# Minibinder design against an Actinomycetes HEAT repeat-containing protein

Target sequence: MTGPEFDECDCPENVDASLDRAEPGAGPALLWLVLDESHPAAVVLPRIKRGLRSRDPQTRANALQSLGHFGRLHREIDDESLALLRIALHDRTVLGGYQLRGYADNAAGDIGSFVPRHRLPRWLRRRHAGPWRPRPLRR

Starting binder sequence: DRRWRIIRTLEPYAAFYLSAIRARVSHLPPKYQERFRKLLEAFRRAKEEKDPDELIKLLQRLSVLRPAVFRAERR

Structure prediction before any mutation:
């Protein structure tokens, strides 16, 4: 059974099972969990962190994407996730012609754009100060 | 329905960053413009097919192109 075939939901327990088994579908399942928007930060973020620590580069890439979405959707982050992100920014592992640090760069951009700046460490605020700014949202 | 929730959530994110890339890519070498055009075409197709798996694959390509555009512009 692949994760997307469950009719009821992409529930956290199915993500846990995929991560436990190191299945190829763990990364996509994690992405579906965060993008669903039906789960609170306390449910989603621990699973993202598990994905960031995976030995599977595909799962790590999807976890980095998920971390960016988490920052966008929940507007928060924790110190452990930031530490894992910082490590990933130096990860030259190649996946499908791209380096994982490219995925980390994108996640850092999302977090810098959507998480309130007072919650961001200085190293991330310096990186986010580049020319990449979305159109302002008044609030 | 899970398919609808994923499509609803993902389309605004992709549209947001595709728009931001579009604003920057016109000032970059043609190879970036070609990659953007192909990505935009893939996005339109994935929306029409209502296929969450294809939208997720497009996110991977977007996650690579966005930092590359930023890096190239900084040079």
């Amino acid at each position: 059974m692949t994760g997307p075939e469950f009719d009821e939901c992409d529930c956290p327990e199915n993500v846990d099972a995929s991560l436990d088994r190191a299945e190829p579908g763990a990364g996509p399942a994690l992405l579906w969990l965060v993008l669903d928007e039906s789960h609170p930060a306390a449910v989603v973020l621990p699973r993202i962190k598990r994905g960031l620590r995976s030995r599977d580069p595909q799962t790590r890439a999807n976890a980095l994407q998920s971390l960016g979405h988490f920052g966008r959707l929940h507007r928060e982050i924790d110190d452990e996730s930031l530490a894992l992100l910082r490590i990933a920014l130096h990860d030259r592992t190649v996946l499908g012609g791209y380096q994982l640090r490219g995925y980390a760069d994108n996640a850092a951009g999302d977090i810098g754009s959507f998480v309130p700046r007072h919650r961001l460490p200085r190293w991330l605020r310096r990186r986010h100060a580049g020319p990449w700014r979305p159109r302002p949202l008044r609030r | 329905d899970r398919r609808w929730r994923i499509i609803r959530t993902l389309e605004p994110y992709a549209a947001f960053y595709l728009s931001a890339i579009r604003a920057r890519v016109s000032h970059l070498p043609p190879k970036y413009q070609e990659r953007f055009r192909k990505l935009l075409e893939a996005f339109r197709r994935a929306k029409e097919e209502k296929d969450p798996d294809e939208l997720i694959k497009l996110l991977q390509r977007l996650s690579v192109l966005r930092p590359a555009v930023f890096r190239a512009e900084r040079r």

All structures and binding outcomes here are computed predictions, with no affinity measurements behind them.

## P67I

P67, in the binder's third helix, rests against the target's D105 and N106. Should P67I be adopted, the target is predicted to be held more tightly.

I67 lies against the target's Y98, G102 and Y103. The backbone of binder S63 gains a hydrogen bond to target N106, while binder Y13 loses its bond to target D110. Isoleucine probably suits this aromatic patch, and removing proline may steady the helix. The variant becomes the parent sequence.

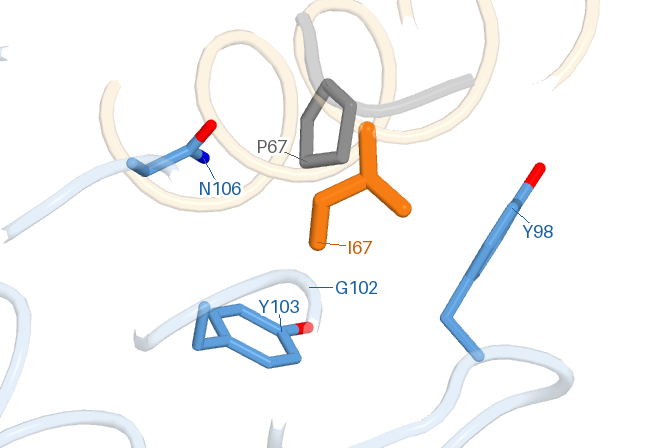
P67I near target Y98, G102, Y103 and N106, with the old side chain gray, the new one orange and target residues blue. Only one of the repeated predictions is pictured each time, with dashes for its possible hydrogen bonds; the discussion ignores those that don't recur across predictions.

## I6M/A20I/I56R

In the first helix, I6 touches the target's W32, L35 and D36, and A20 its W132 and P134. In the third, I56 meets target L31, W32 and L35. The predicted entry for I6M/A20I/I56R is a large regression from the parent sequence.

The variant cannot be placed reliably. Two changes disturb the same hydrophobic patch, but their effects cannot be separated here.

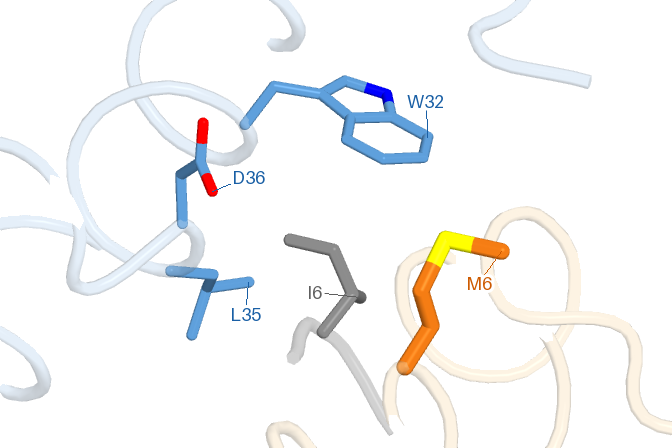
I6M overlaid on the parent pose, beside target W32, L35 and D36.

## I6R/E73Q/R74L

Binder I6 sits on the target's W32 and L35. Near the binder's C-terminus, E73 has no lasting contact and R74 grazes target P131. It seems from the prediction that the I6R/E73Q/R74L variant binds far less strongly than the parent sequence.

No dependable binding mode emerges. A charge on the hydrophobic patch is a plausible cause, though I6R is not tested alone.

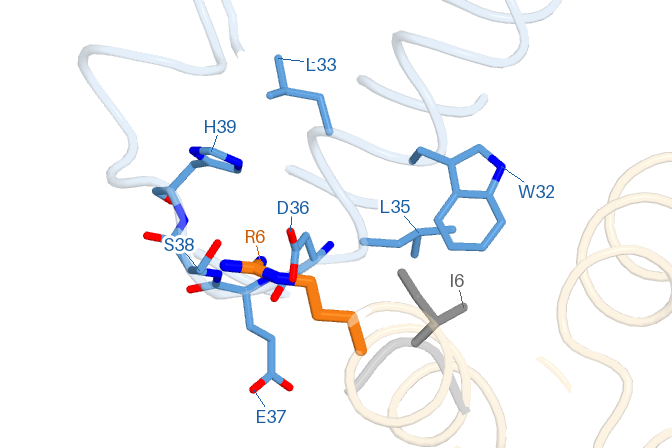
I6R overlaid on the parent pose, near target W32, L35, D36 and E37.

## I56R

Binder I56 covers the target's L31, W32 and L35. With I56R as the only modification, predicted affinity falls sharply.

The binder's position becomes uncertain. This parent probably relies on the isoleucine's nonpolar packing, which a flexible, charged arginine does not replace.

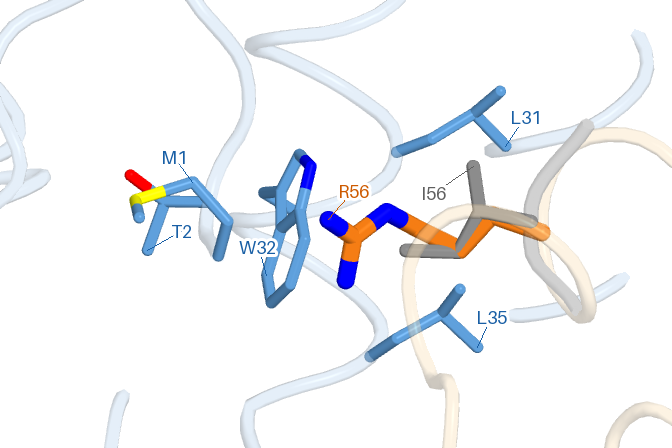
I56R overlaid on the parent pose, beside target L31, W32 and L35.

## R2H/R24Q/R66E

Binder R2 forms salt bridges with the target's D10 and D36 and touches its W32. R24, also in the first helix, contacts target W132, R133 and R135. R66, in the third, pairs with target D110 and hydrogen-bonds to the N106 backbone. Once R2H/R24Q/R66E is considered, binding is expected to decrease greatly relative to the parent sequence.

The complex has no well-defined arrangement. Lost salt bridges and a glutamate facing target D110 could both contribute.

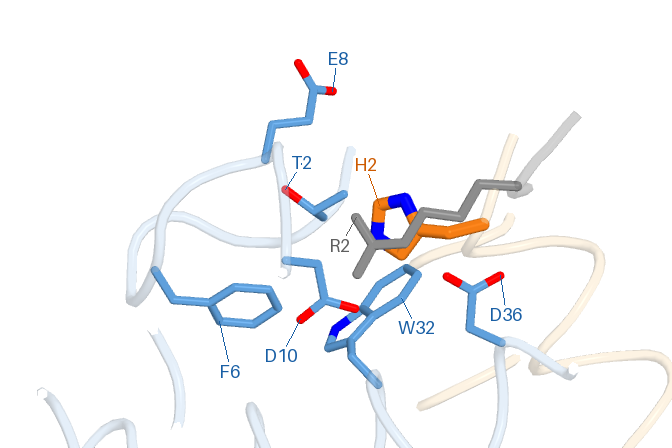
R2H overlaid on the parent pose, near target D10, W32 and D36.

## R2Q/A20W/R35N

Binder R2 pairs with the target's D10 and D36, A20 lies against its W132 and P134, and R35, in the second helix, hydrogen-bonds to its Y98. Following R2Q/A20W/R35N, the modelled complex is much less stable.

No trustworthy placement is found. Glutamine cannot form salt bridges and tryptophan may crowd alanine's site, but neither change is isolated.

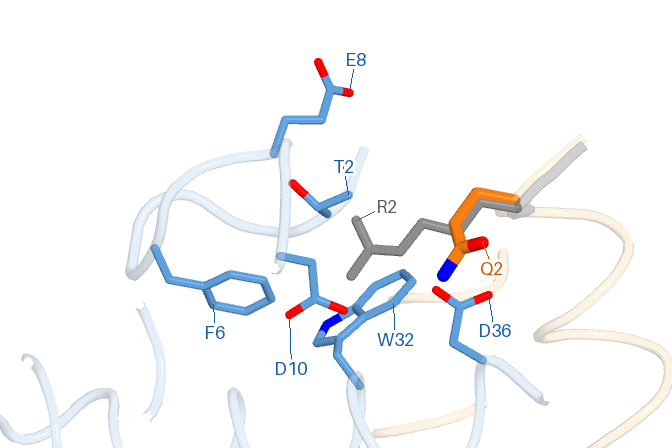
R2Q overlaid on the parent pose, near target D10, W32 and D36.

## R2W/R35F/D53I

Binder R2 and R35 make polar contacts with the target's aspartates and Y98, respectively, while D53, in the third helix, touches target M1 and W32. Should R2W/R35F/D53I be adopted, the predicted hold on the target will be far weaker.

The new contacts cannot be assigned. Three charged residues become hydrophobic together, probably sacrificing polar pairing without a compensating fit.

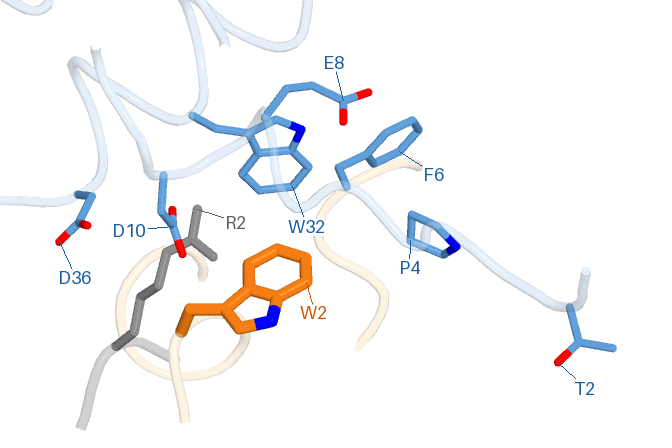
R2W near target F6, D10, W32 and D36.

## F16D

F16, in the binder's first helix, packs against the target's F114. For F16D, the computed entry is a regression from the parent sequence.

D16 only brushes target P134, R135 and L137. Binder Y13 regains its hydrogen bond to target D110, but binder Y17 stops packing there and R66 loses its bond to the target's N106 backbone. A small, charged side chain is likely a poor partner for the target's F114 ring.

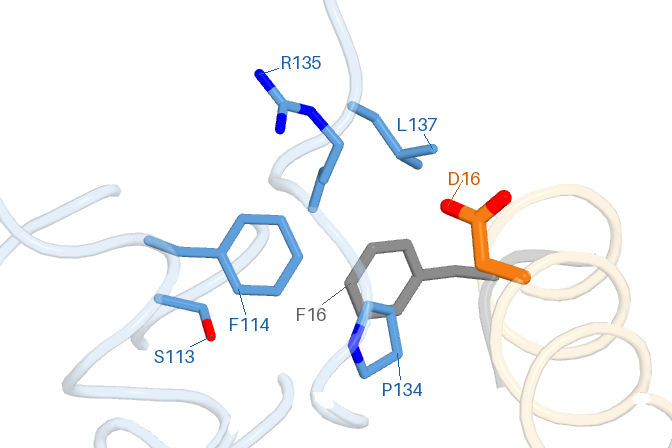
F16D near target F114, P134, R135 and L137.

## I6M

Binder I6 contacts the target's W32, L35 and D36. In the model, the I6M variant seems to bind far less strongly than the parent sequence.

It settles into no reliable position. Methionine is also hydrophobic, so the issue may be its fit in this particular parent; the contacts do not explain the size of the drop.

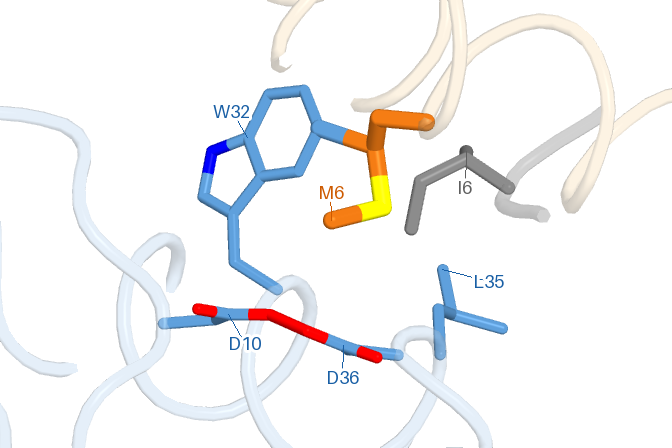
I6M beside target W32, L35 and D36.

## R2E

Binder R2 bridges the target's D10 and D36. Through R2E its charge is reversed, and predicted affinity falls steeply.

The binding mode is unresolved. Glutamate presumably repels the aspartates that arginine attracts. This single change supports a need for positive charge, consistent with the setbacks in variants carrying histidine, glutamine or tryptophan here.

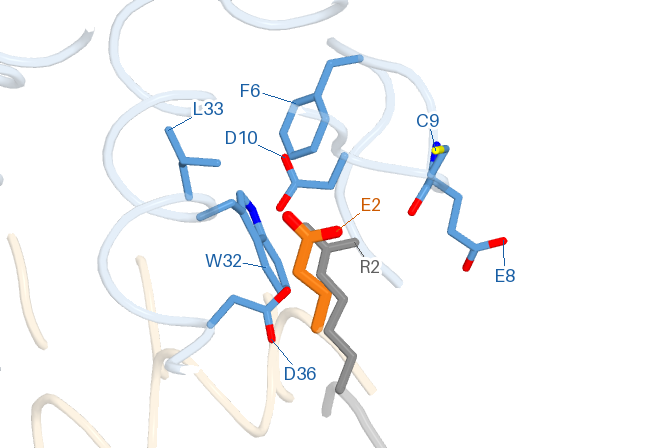
R2E overlaid on the parent pose, near target D10, W32 and D36.

## I56R/S63T/F70N

Along the binder's third helix, I56 touches the target's L31, W32 and L35, S63 its Q65, Y103 and N106, and F70 its W132. With I56R/S63T/F70N in place, binding is expected to increase relative to the parent sequence.

The binder shifts. N70 hydrogen-bonds to target D105 and N106, T63 keeps the contacts with Y103 and N106, and R56 only skims W32. Binder R2 loses touch with target W32 and its salt bridge to D36, and binder I6 leaves D36.

I56R alone is strongly unfavorable, so its partners apparently compensate, perhaps through the new hydrogen bonds and altered pose. Neither can be credited individually. All three changes are carried forward.

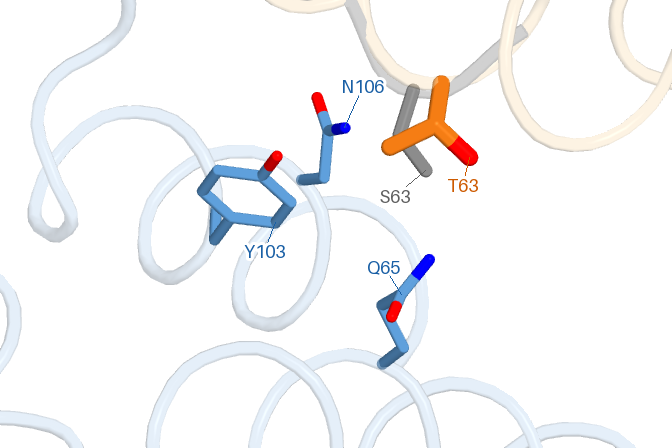
S63T beside target Q65, Y103 and N106.

## I67F

Binder I67 lies on the target's Y98, G102 and Y103. Following I67F, the complex is predicted to be much less stable.

F67 keeps those partners and adds target N106, so the contacts alone do not explain the loss. The rigid ring may be too bulky for a site that accommodates isoleucine.

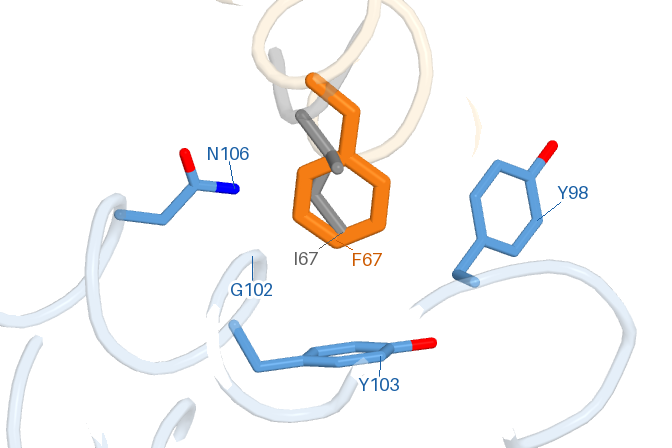
I67F among target Y98, G102, Y103 and N106.

## R3K/R66A/I67T

Near the binder's N-terminus, R3 has no consistent partner. R66 binds the target's N106 and D110, and I67 meets its Y98, G102 and Y103. Should R3K/R66A/I67T be adopted, the target is expected to be held much more weakly.

The model yields no firm placement. Removing a salt bridge and making its hydrophobic neighbor smaller and polar probably undermines the third helix's grip, though the changes are not separated.

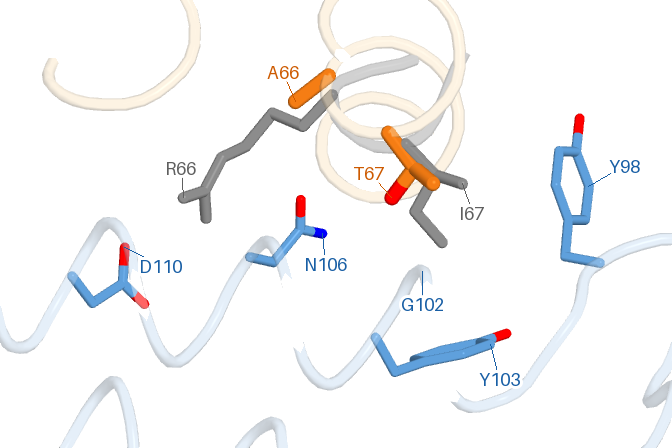
I67T and R66A overlaid on the parent pose, near target Y98, Y103, N106 and D110.

## L10I

L10, in the binder's first helix, rests on the target's L35. L10I enters as a predicted improvement on the parent sequence.

I10 keeps that contact while the pose shifts. Binder I6 regains target D36, and the backbone of binder T9 gains a hydrogen bond to target R72. Branching closer to the backbone may seat the helix better. This variant becomes the parent sequence.

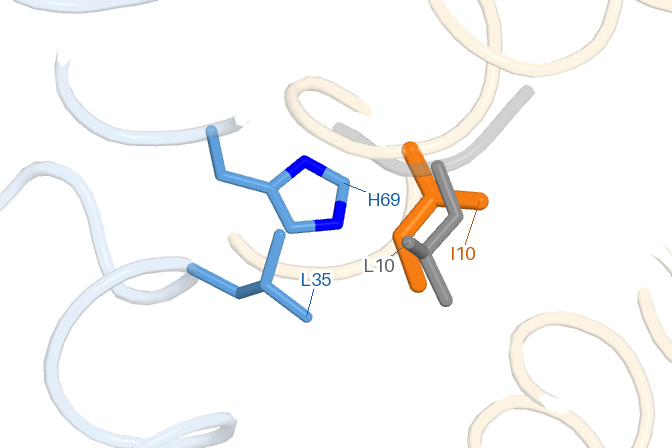
L10I beside target L35 and H69.

## R8Y/F16Y/A68Q

In the first helix, R8 forms a salt bridge with the target's E37 and F16 meets its F114. In the third, A68 touches target Y98. The R8Y/F16Y/A68Q variant seems, by prediction, to bind far less strongly than the parent sequence.

Its orientation on the target is unclear. The lost charge pair, the added hydroxyl and the larger residue beside target Y98 are all possible causes.

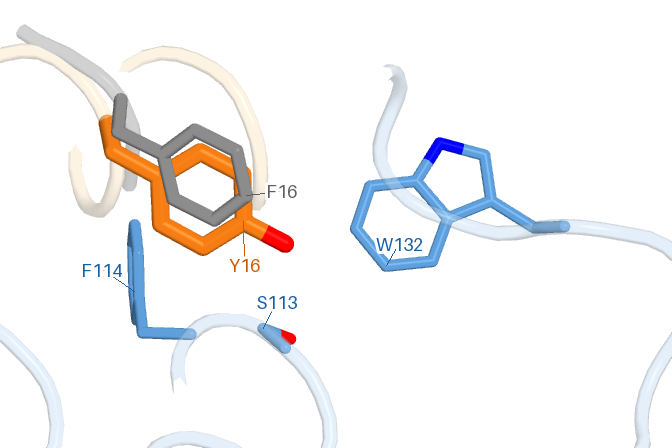
F16Y overlaid on the parent pose, near target S113, F114 and W132.

## I6M/P52L/A68S

Binder I6 touches the target's W32, L35 and D36. In the third helix, P52 grazes target W32 and A68 rests on Y98. The binder is modified through I6M/P52L/A68S, and its predicted affinity rises.

M6 retains target W32 and L35, L52 has no persistent contact, and S68 only brushes Y98. Binder R2 stops packing against target D10. These contacts do not explain the gain. I6M alone is strongly unfavorable in an earlier parent, so the accompanying changes or the intervening pose shifts may make it acceptable. All three changes are kept.

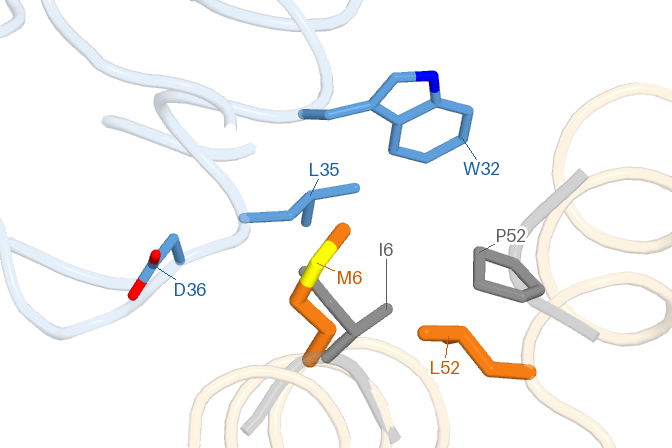
I6M and P52L near target W32, L35 and D36.

## M6L/T9A/R66Q

Binder M6 lies on the target's W32 and L35. T9 hydrogen-bonds to the target's L35 backbone and R72 and packs against L35 and L73, while R66 engages target N106 and D110. For the M6L/T9A/R66Q variant, binding is expected to decrease markedly relative to the parent sequence.

No convincing complex emerges. Alanine lacks threonine's hydroxyl and glutamine lacks arginine's charge, so both contacting helices may lose an anchor.

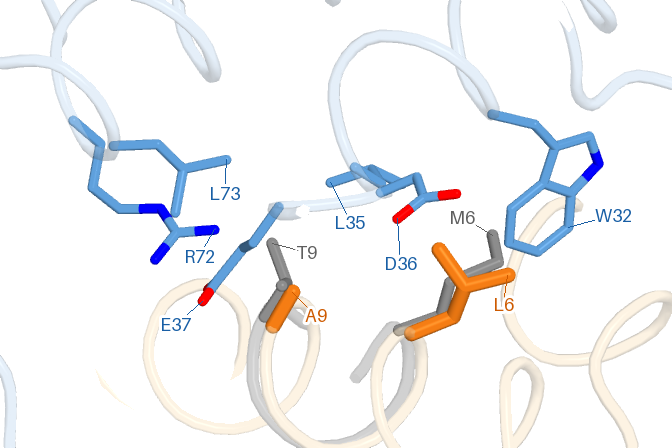
T9A and M6L overlaid on the parent pose, near target W32, L35, R72 and L73.

## I21L

I21, in the binder's first helix, makes no sustained contact with the target. Following I21L, the modelled complex is about equally stable.

L21 also stays clear, although binder L59 gains a contact with target H69. A conservative swap away from the interface probably matters little, and the parent sequence is retained.

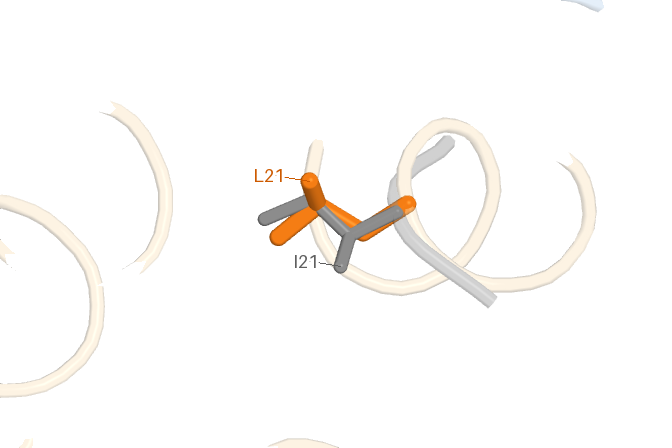
I21L, with no target residue close enough to be drawn.

## Final design

The best design comes from the I6M/P52L/A68S step and is predicted to bind far better than the start, with a confidently modelled interface. In full, it carries I6M/L10I/P52L/I56R/S63T/P67I/A68S/F70N.

Final binder sequence: DRRWRMIRTIEPYAAFYLSAIRARVSHLPPKYQERFRKLLEAFRRAKEEKDLDELRKLLQRLTVLRISVNRAERR

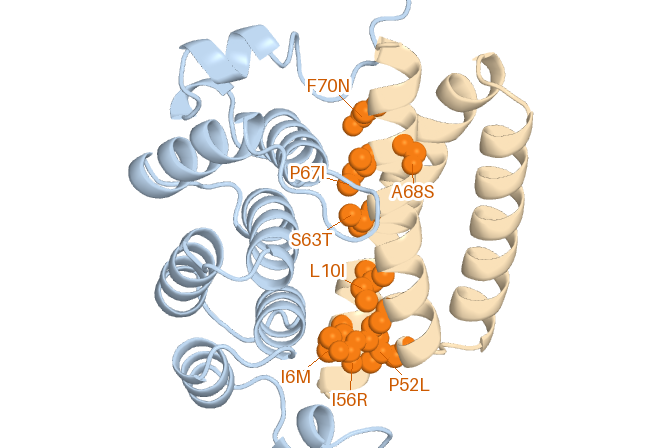
The final complex, with the target pale blue, the binder pale orange and side chains that differ from the start as orange spheres.

## What the target wants

The predictions favor a binder whose first helix presents positive charge to the target's acidic loops: R2 to D10, R5 to D36 and R8 to E37. Further along, they favor nonpolar side chains at positions 6 and 10, near target W32 and L35, with isoleucine preferred to leucine at 10. Binder T9 hydrogen-bonds to the target's L35 backbone, Y13 packs against its H69 and R72, F16 meets its F114, and Y17 bonds to its D110.

On the third helix, the predictions favor a medium-sized, branched hydrophobic residue at 67, against target Y98, G102 and Y103. Polar contacts surround it: binder T63 with target Q65 and N106, R66 with D110, and N70 with D105 and N106. Every variant replacing R66 fares much worse, though always with other changes present.

The clearest things to avoid are negative charge at binder positions 2 and 16 and a bulky ring at 67. M6 and R56 are favored only in context: each is predicted to weaken binding when introduced alone, yet both belong to combinations that improve it.